# Recognition of a bacterial oxidative damage protection protein by a helical minibinder

The starting design was a 63-residue minibinder that laid two helices against a bacterial oxidative damage protection protein. All structures and effects on binding were computed, not measured.

Target sequence: MPEADPNRLVHCKKLDRELPGLAKPPFPTDLGKFVYENVSKEAWDLWLQESVRYINTYRVDLSSREGTEFMMKQLRIWLGLEEGEQAATAWTPPEE

Starting binder: LSERLMRQLVRAFLDYSREYEEQGGRSPELADVVGWMAHLIAFLAKRSPRFARIARQVIRNYN

A model of the two together, with the target as the first chain:
């Protein structure tokens, strides 16, 4: 569904290279436009993989507002749009 | 990903999508959540036939 457009290269801010971008914005919001313009398909797939790890690590309740807000905050931090510490993805003390 | 989490993801996606439409597509927060979940479901379905089957079950049984 979220397909790459091999004829549409973006400067991917996560991978710091010119790479194929998404064929269309992932959502009809300013966040979706940012991803469309600045994030490659390859990087977006890495985010999707990482989001599964967050769900498992923190036992995120996807039916709750708190759970979905946590995930969207992690995305914004991952994109560099929000300052903050990225949540750890394992059972690790903070200084680890 | 456990089967329970797979079902929860798909059900939550359907619930949030319904809520988003009920609000006339005017909630940026729901748009982001629904969009992310749609992409994640598609990502998993393409890579896991088991997830794809579970997702179709949940969608079929959704009231």
């Amino acid at each position: 569904m979220p397909e790459a457009d091999p004829n549409r290269l973006v400067h991917c801010k996560k991978l710091d290279r010119e790479l194929p971008g998404l064929a269309k914005p992932p959502f009809p919001t300013d966040l979706g436009k940012f991803v469309y313009e600045n994030v490659s398909k390859e990087a977006w797939d890495l985010w999707l993989q990482e989001s599964v790890r967050y769900i498992n690590t923190y036992r995120v309740d996807l039916s709750s507002r708190e759970g979905t807000e946590f995930m969207m905050k992690q995305l914004r931090i991952w994109l560099g749009l929000e300052e903050g510490e990225q949540a750890a993805t394992a059972w690790t003390p903070p200084e680890e | 990903l456990s089967e329970r989490l797979m079902r929860q993801l798909v059900r939550a996606f359907l619930d949030y999508s319904r809520e988003y439409e009920e609000q006339g597509g005017r909630s940026p927060e729901l748009a982001d959540v629904v969009g992310w979940m749609a992409h994640l479901i598609a990502f998993l379905a393409k890579r896991s036939p088991r997830f794809a089957r579970i997702a179709r079950q949940v969608i079929r049984n959704y009231n």

Helix 2 supplied most of the interface. Its Trp36 sat among target residues including Trp47, Ile55, Leu62, Met71 and Met72, and hydrogen-bonded to Ser51. On one side, binder Asp32 hydrogen-bonded to target Thr29. On the other, binder His39 hydrogen-bonded to target Trp44, and binder Arg47 formed a salt bridge with target Asp45. From helix 1, Tyr16 engaged the backbone of the target loop running from Leu62 to Ser64.

Each variant was made from the best design so far, the incumbent, and compared with it.

## 1. D32E

The D32E variant was predicted to bind more tightly and became the incumbent. Glutamate kept the hydrogen bond to target Thr29 and the packing against Thr29 and Leu31, while also reaching Phe27. Its extra methylene probably improved the fit without changing the charge. Elsewhere, binder Leu1 met target Val52, and binder Lys46 formed a salt bridge with target Glu3.

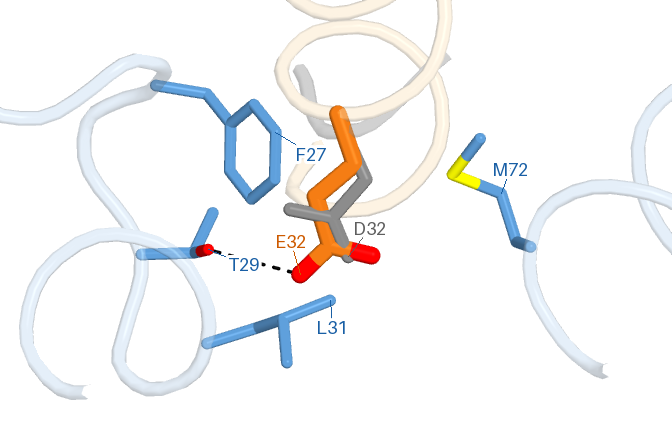
D32E, with the old side chain in gray, the new one in orange, and target Phe27, Thr29, Leu31 and Met72 in blue. Each close-up shows one of several predicted models, with close polar atoms joined by dashes; the text follows the consensus of the predictions, so the two can differ.

## 2. L30S and L40V

Together, L30S and L40V in helix 2 were expected to reduce affinity. Binder Leu30 had only grazed target Arg65, and serine found no lasting partner. Binder Leu40 had rested against target Leu48, which the shorter valine scarcely reached, and binder Trp36 lost contact with target Trp47. Looser nonpolar packing was a plausible cause, though neither mutation was tested alone.

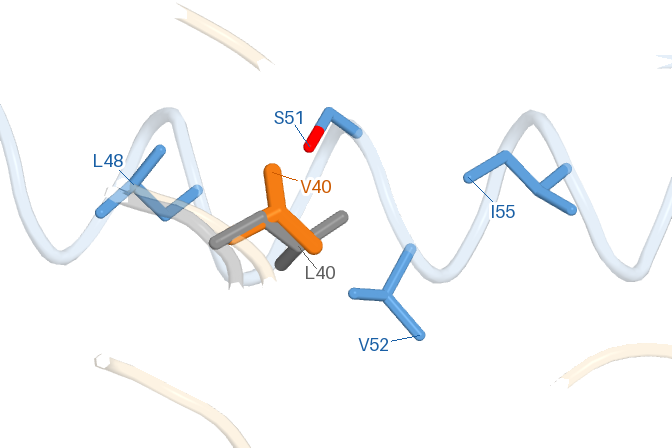
L40V beside target Leu48, Ser51, Val52 and Ile55.

## 3. Q8Y, L30Q, A31L and A42D

A variant combining Q8Y, L30Q, A31L and A42D was predicted to bind more weakly. In helix 1, Tyr8 retained glutamine's hydrogen bond to target Asp61 and added bonds to the backbone of Leu62 and Ser63. Binder Tyr16, however, lost its bonds to that loop, suggesting that the tyrosines competed. In helix 2, Gln30 had no steady partner, Leu31 met target Thr29 where alanine had met Pro28, and Asp42 brushed target Met1.

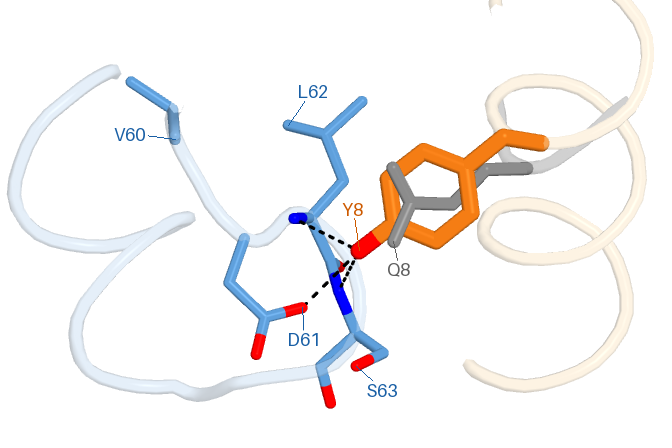
Q8Y with target Val60, Asp61, Leu62 and Ser63.

## 4. A31L and H39M

Reduced affinity was expected from A31L with H39M. Binder Leu31 lay against target Pro28, as alanine had. Binder Met39 spread across target Met1, Pro2, Pro26, Phe27 and Trp44, but gave up histidine's hydrogen bond to Trp44 and its contact with Leu48. Broader packing may not have repaid those losses, although Leu31 could also have contributed.

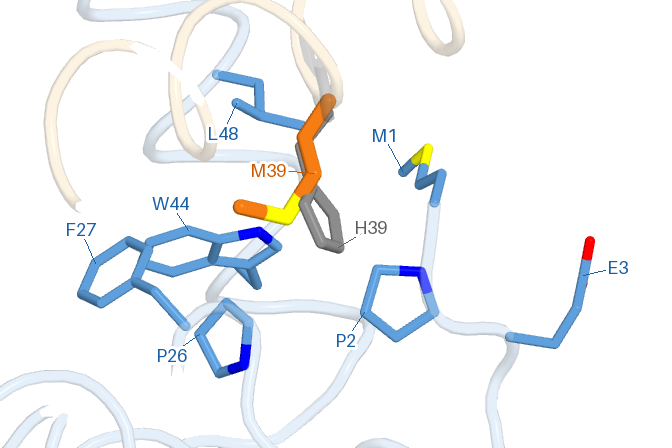
H39M among target residues including Pro2, Pro26, Trp44 and Leu48.

## 5. H39S

H39S left predicted affinity essentially unchanged, and the incumbent kept histidine. Serine no longer reached target Pro26, but it preserved the hydrogen bond to Trp44 and touched Pro2 and Leu48. Set beside the methionine variant, this suggested that a polar partner for target Trp44 mattered more than bulk.

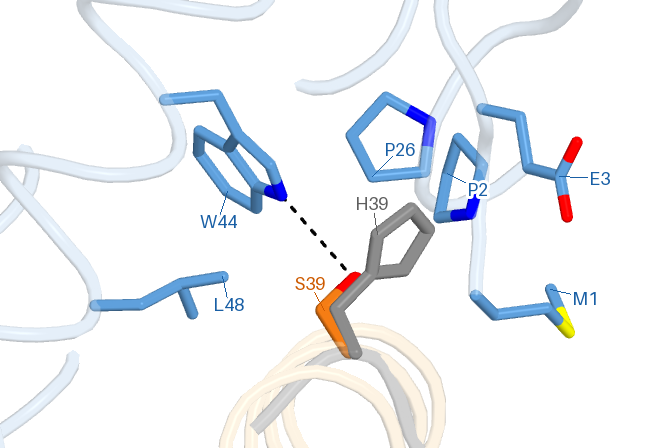
H39S near target Pro2, Pro26, Trp44 and Leu48.

## 6. E32D and K46E

With E32D and K46E, the design was predicted to bind more weakly. Returning to aspartate preserved the hydrogen bond to target Thr29 but forfeited the contact with Phe27. The charge reversal at binder position 46 removed the salt bridge to target Glu3. Since E32D undid the first variant's gain, the outcome could not establish the bridge's own worth.

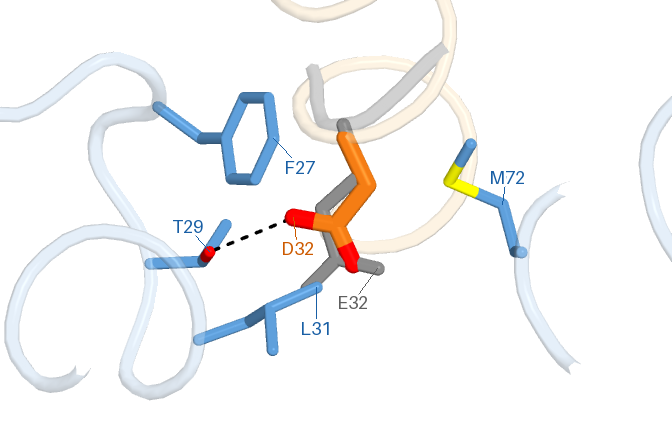
E32D alongside target Phe27, Thr29, Leu31 and Met72.

## 7. M37V

The single mutation M37V was expected to reduce affinity. Methionine had extended from helix 2 to target Leu62, whereas the short, branched valine made no persistent contact. The neighbouring binder Trp36 also lost its hydrogen bond to target Ser51. Methionine's length apparently helped both to cover the target loop and to seat the adjacent ring.

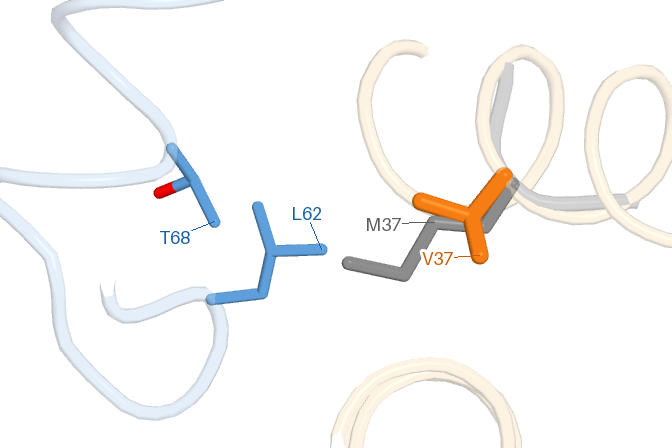
M37V with target Leu62 and Thr68.

## 8. E32D and H39S

Pairing E32D with H39S gave a variant predicted to bind more weakly. Binder Ser39 again hydrogen-bonded to target Trp44, and binder Asp32 again fell short of target Phe27. Because H39S alone had been neutral, the shortened acidic side chain was the likelier cause.

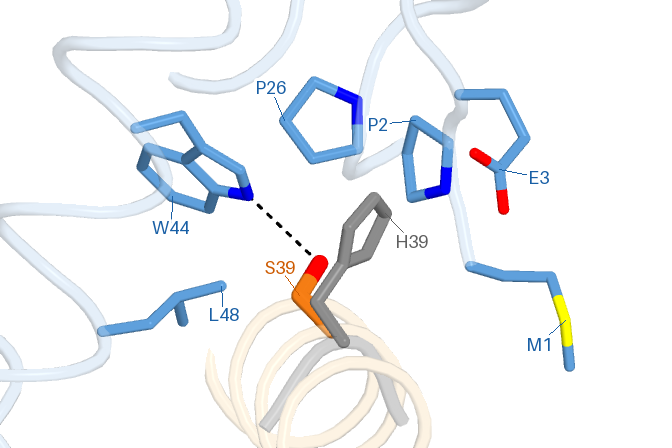
H39S shown with target residues including Trp44 and Leu48.

## 9. V33Q

Affinity was expected to fall with V33Q. Valine had packed from helix 2 against target Thr68, and glutamine kept that contact while adding a hydrogen bond. Binder Trp36, however, lost both its packing against target Trp47 and its bond to Ser51. The longer, polar side chain may have gained its local interaction by disturbing the central pocket.

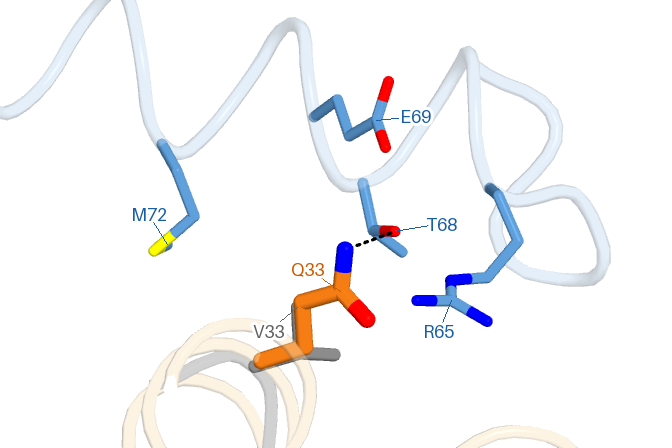
V33Q beside target Arg65, Thr68, Glu69 and Met72.

## 10. W36F and K46M

Together, W36F and K46M were expected to enhance affinity, and both joined Glu32 in the incumbent. Binder Phe36 kept target Trp47, Ser51, Met71 and Met72 as neighbours and gained Leu48, while giving up Ile55, Leu62 and the hydrogen bond to Ser51. Binder Met46 lost the salt bridge to target Glu3 and found no replacement. The smaller ring may have suited this largely nonpolar pocket better, but the mutations were not separated.

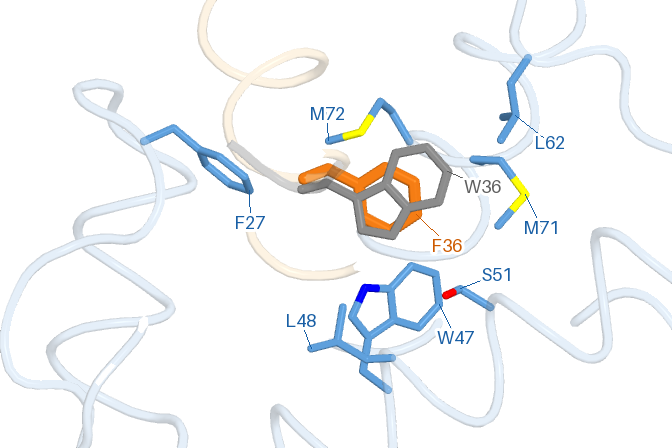
W36F among target residues including Trp47, Leu48, Ser51, Met71 and Met72.

## 11. L5Q

The L5Q variant was predicted to bind far more weakly. Leucine, in helix 1, had made only glancing contact with target Asn56, and glutamine formed a hydrogen bond to it. The contacts did not explain so large a loss. The cost of stripping water from an amide, or poorer packing within the binder, remained possibilities.

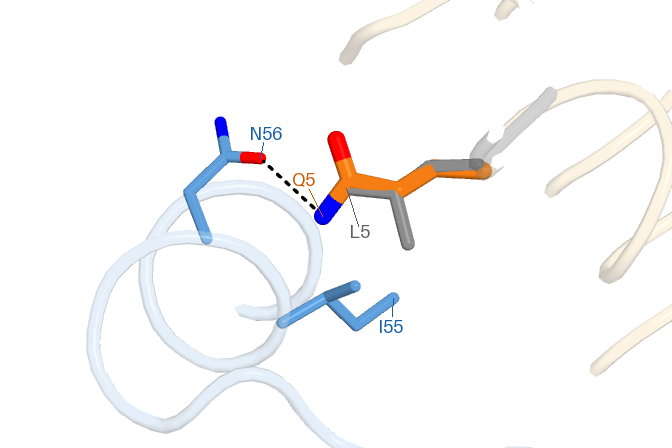
L5Q next to target Ile55 and Asn56.

## 12. L5Q, V34I, F36W and M46K

Combining L5Q, V34I, F36W and M46K was expected to reduce affinity. Binder Gln5 again bonded to target Asn56, while binder position 34 stayed clear of the target. The two reversions restored the hydrogen bond to target Ser51 and the salt bridge to Glu3. The loss was milder than with L5Q alone, so the other mutations may collectively have offset some of its cost.

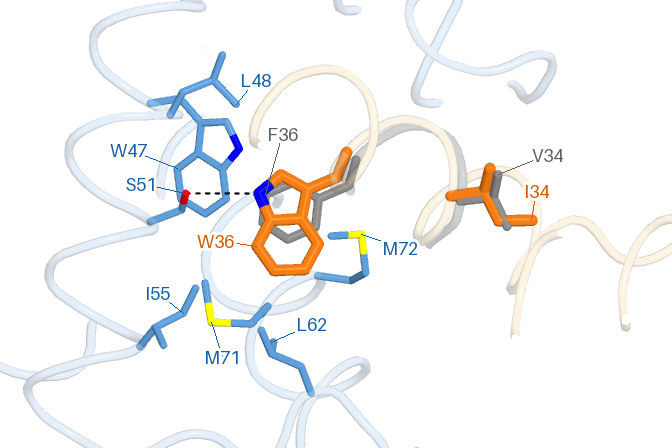
F36W and V34I, with target residues including Trp47, Ser51, Ile55 and Leu62.

## 13. P28E

With P28E, the binder was predicted to bind more weakly. Proline, early in helix 2, had skimmed target Thr29. Glutamate packed against it more fully, but binder Leu1 lost contact with target Val52. Proline often suits the first turn of a helix, so its removal may have altered how the binder sat.

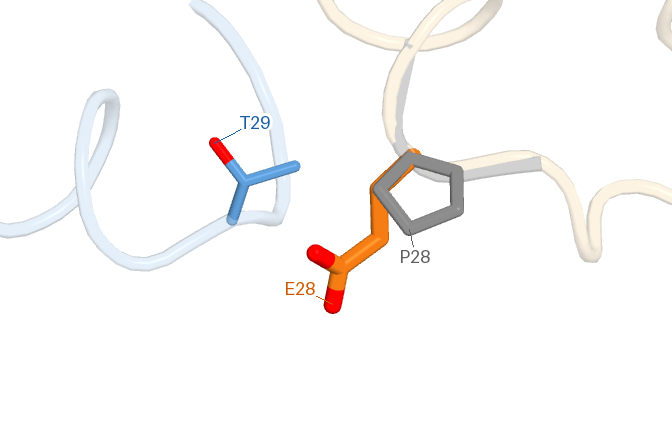
P28E beside target Thr29.

## 14. Y16Q and E32R

A large reduction in affinity was expected from Y16Q with E32R. Binder Gln16 held the backbone of target Leu62, but lost tyrosine's bonds to Ser63 and Ser64 and its packing against Thr68. Binder Arg32 still lay along target Phe27, Thr29 and Leu31, without the hydrogen bond to Thr29. Loosening the hold on two separate loops probably accounted for the size of the effect.

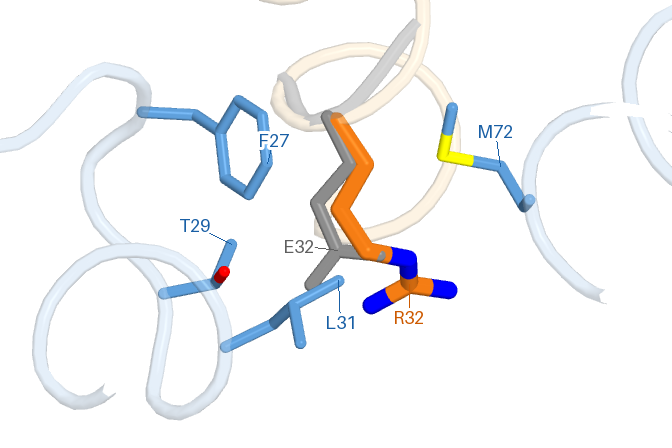
E32R with target Phe27, Thr29, Leu31 and Met72.

## 15. F36I, H39F, A42S and F43V

The variant carrying F36I, H39F, A42S and F43V was predicted to bind far more weakly. It could not be placed reliably on the target, so only the former contacts offered clues. Binder Phe36 had occupied the central pocket, His39 had bonded to target Trp44, and binder Phe43 had covered target Asp45, Leu48 and Gln49. Binder Ala42 had lacked a steady partner. Losing two large rings and a hydrogen bond plausibly undermined helix 2's binding face.

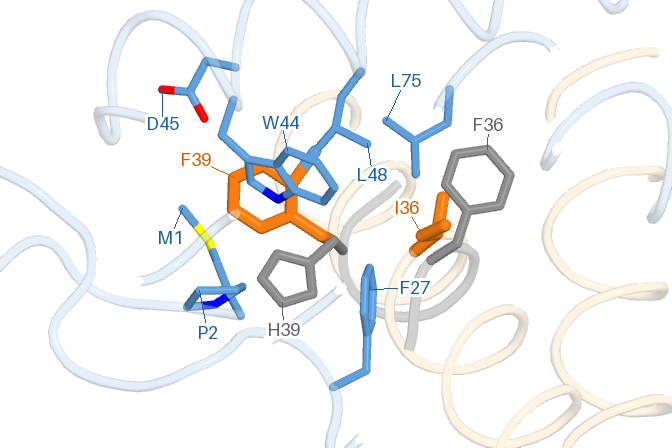
H39F and F36I, with target residues including Phe27, Trp44, Asp45 and Leu48.

## 16. L1M, Y16H, A42D and M46K

A variant combining L1M, Y16H, A42D and M46K was predicted to bind more tightly and became the incumbent. Binder Asp42 packed against target Met1, and binder Lys46 recovered the salt bridge to target Glu3. The binder's own Met1 only grazed target Val52, where Leu1 had packed, but binder Leu44 now made contact there. Binder His16 bonded to the target loop only at the Leu62 backbone, yet unlike glutamine it stayed against target Thr68. Better engagement of the target's amino terminus was a reasonable explanation, though no mutation was isolated.

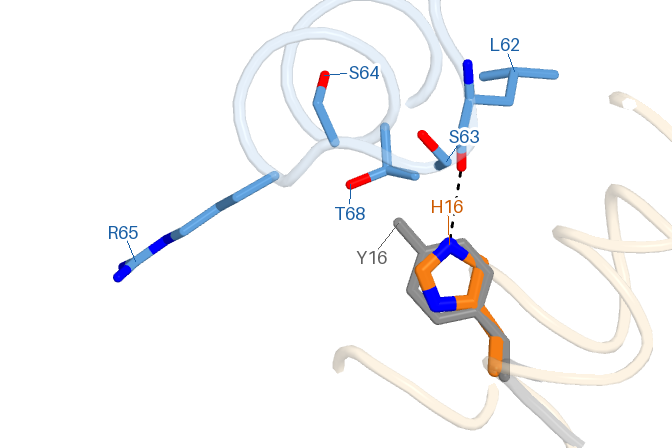
Y16H beside target Leu62, Ser63, Ser64, Arg65 and Thr68.

## 17. Y20F, F36Y, L40Y and R47A

Y20F, F36Y, L40Y and R47A were jointly expected to reduce affinity greatly. Binder Tyr36 hydrogen-bonded to target Trp47 and Ser51. Binder Tyr40 pressed against target Ser51, Val52 and Ile55, which leucine had only brushed, while binder Leu44 lost target Val52. R47A removed the salt bridge to target Asp45, and Y20F ended a faint contact with target Pro28. Crowding, buried hydroxyls or the missing bridge could each have outweighed the new bonds.

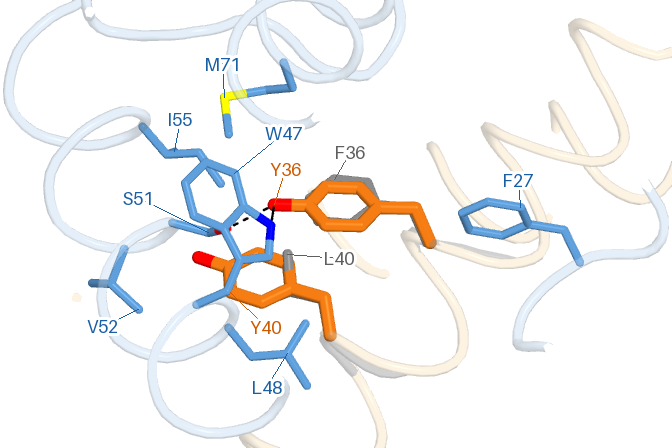
F36Y and L40Y among target residues including Trp47, Ser51, Val52 and Ile55.

## The final design and the target's preferences

Variant 16 was the best overall and was predicted to bind far more tightly than the starting design, with a confidently modelled interface. It carried L1M, Y16H, D32E, W36F and A42D, with position 46 restored to lysine.

Final binder: MSERLMRQLVRAFLDHSREYEEQGGRSPELAEVVGFMAHLIDFLAKRSPRFARIARQVIRNYN

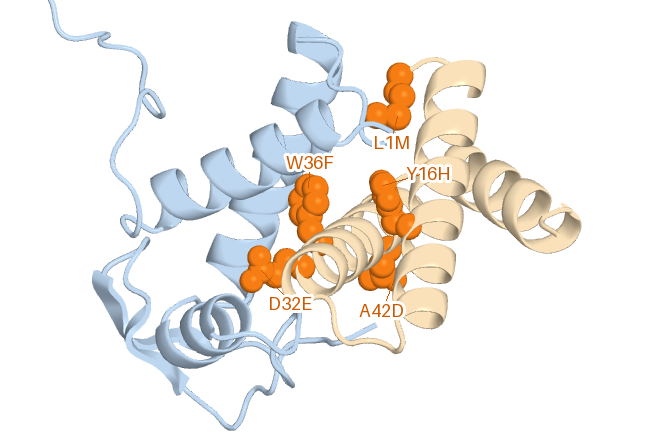
The final complex, with the target in pale blue, the binder in pale orange and the side chains that differ from the start as orange spheres.

The predictions favored a nonpolar core on helix 2: Phe36 in the pocket formed by target Trp47, Leu48, Met71 and Met72, supported by binder Val33, the long Met37 and the aromatic Phe43. Around it, they favored glutamate at position 32 to reach target Phe27 while bonding to Thr29, histidine or serine at 39 for target Trp44, and a hydrogen-bonding ring at 16 for the target's Leu62 loop. The best design also paired Lys46 and Arg47 with target Glu3 and Asp45, although neither bridge was tested alone.

The predictions disfavored shortening binder positions 32 or 37, placing glutamine at 5 or 33, and replacing Pro28 with glutamate. Valine or tyrosine at 40 also fared poorly, though only in combinations. Extra hydrogen bonds were an unreliable guide, since several variants gained one and were still predicted to bind more weakly.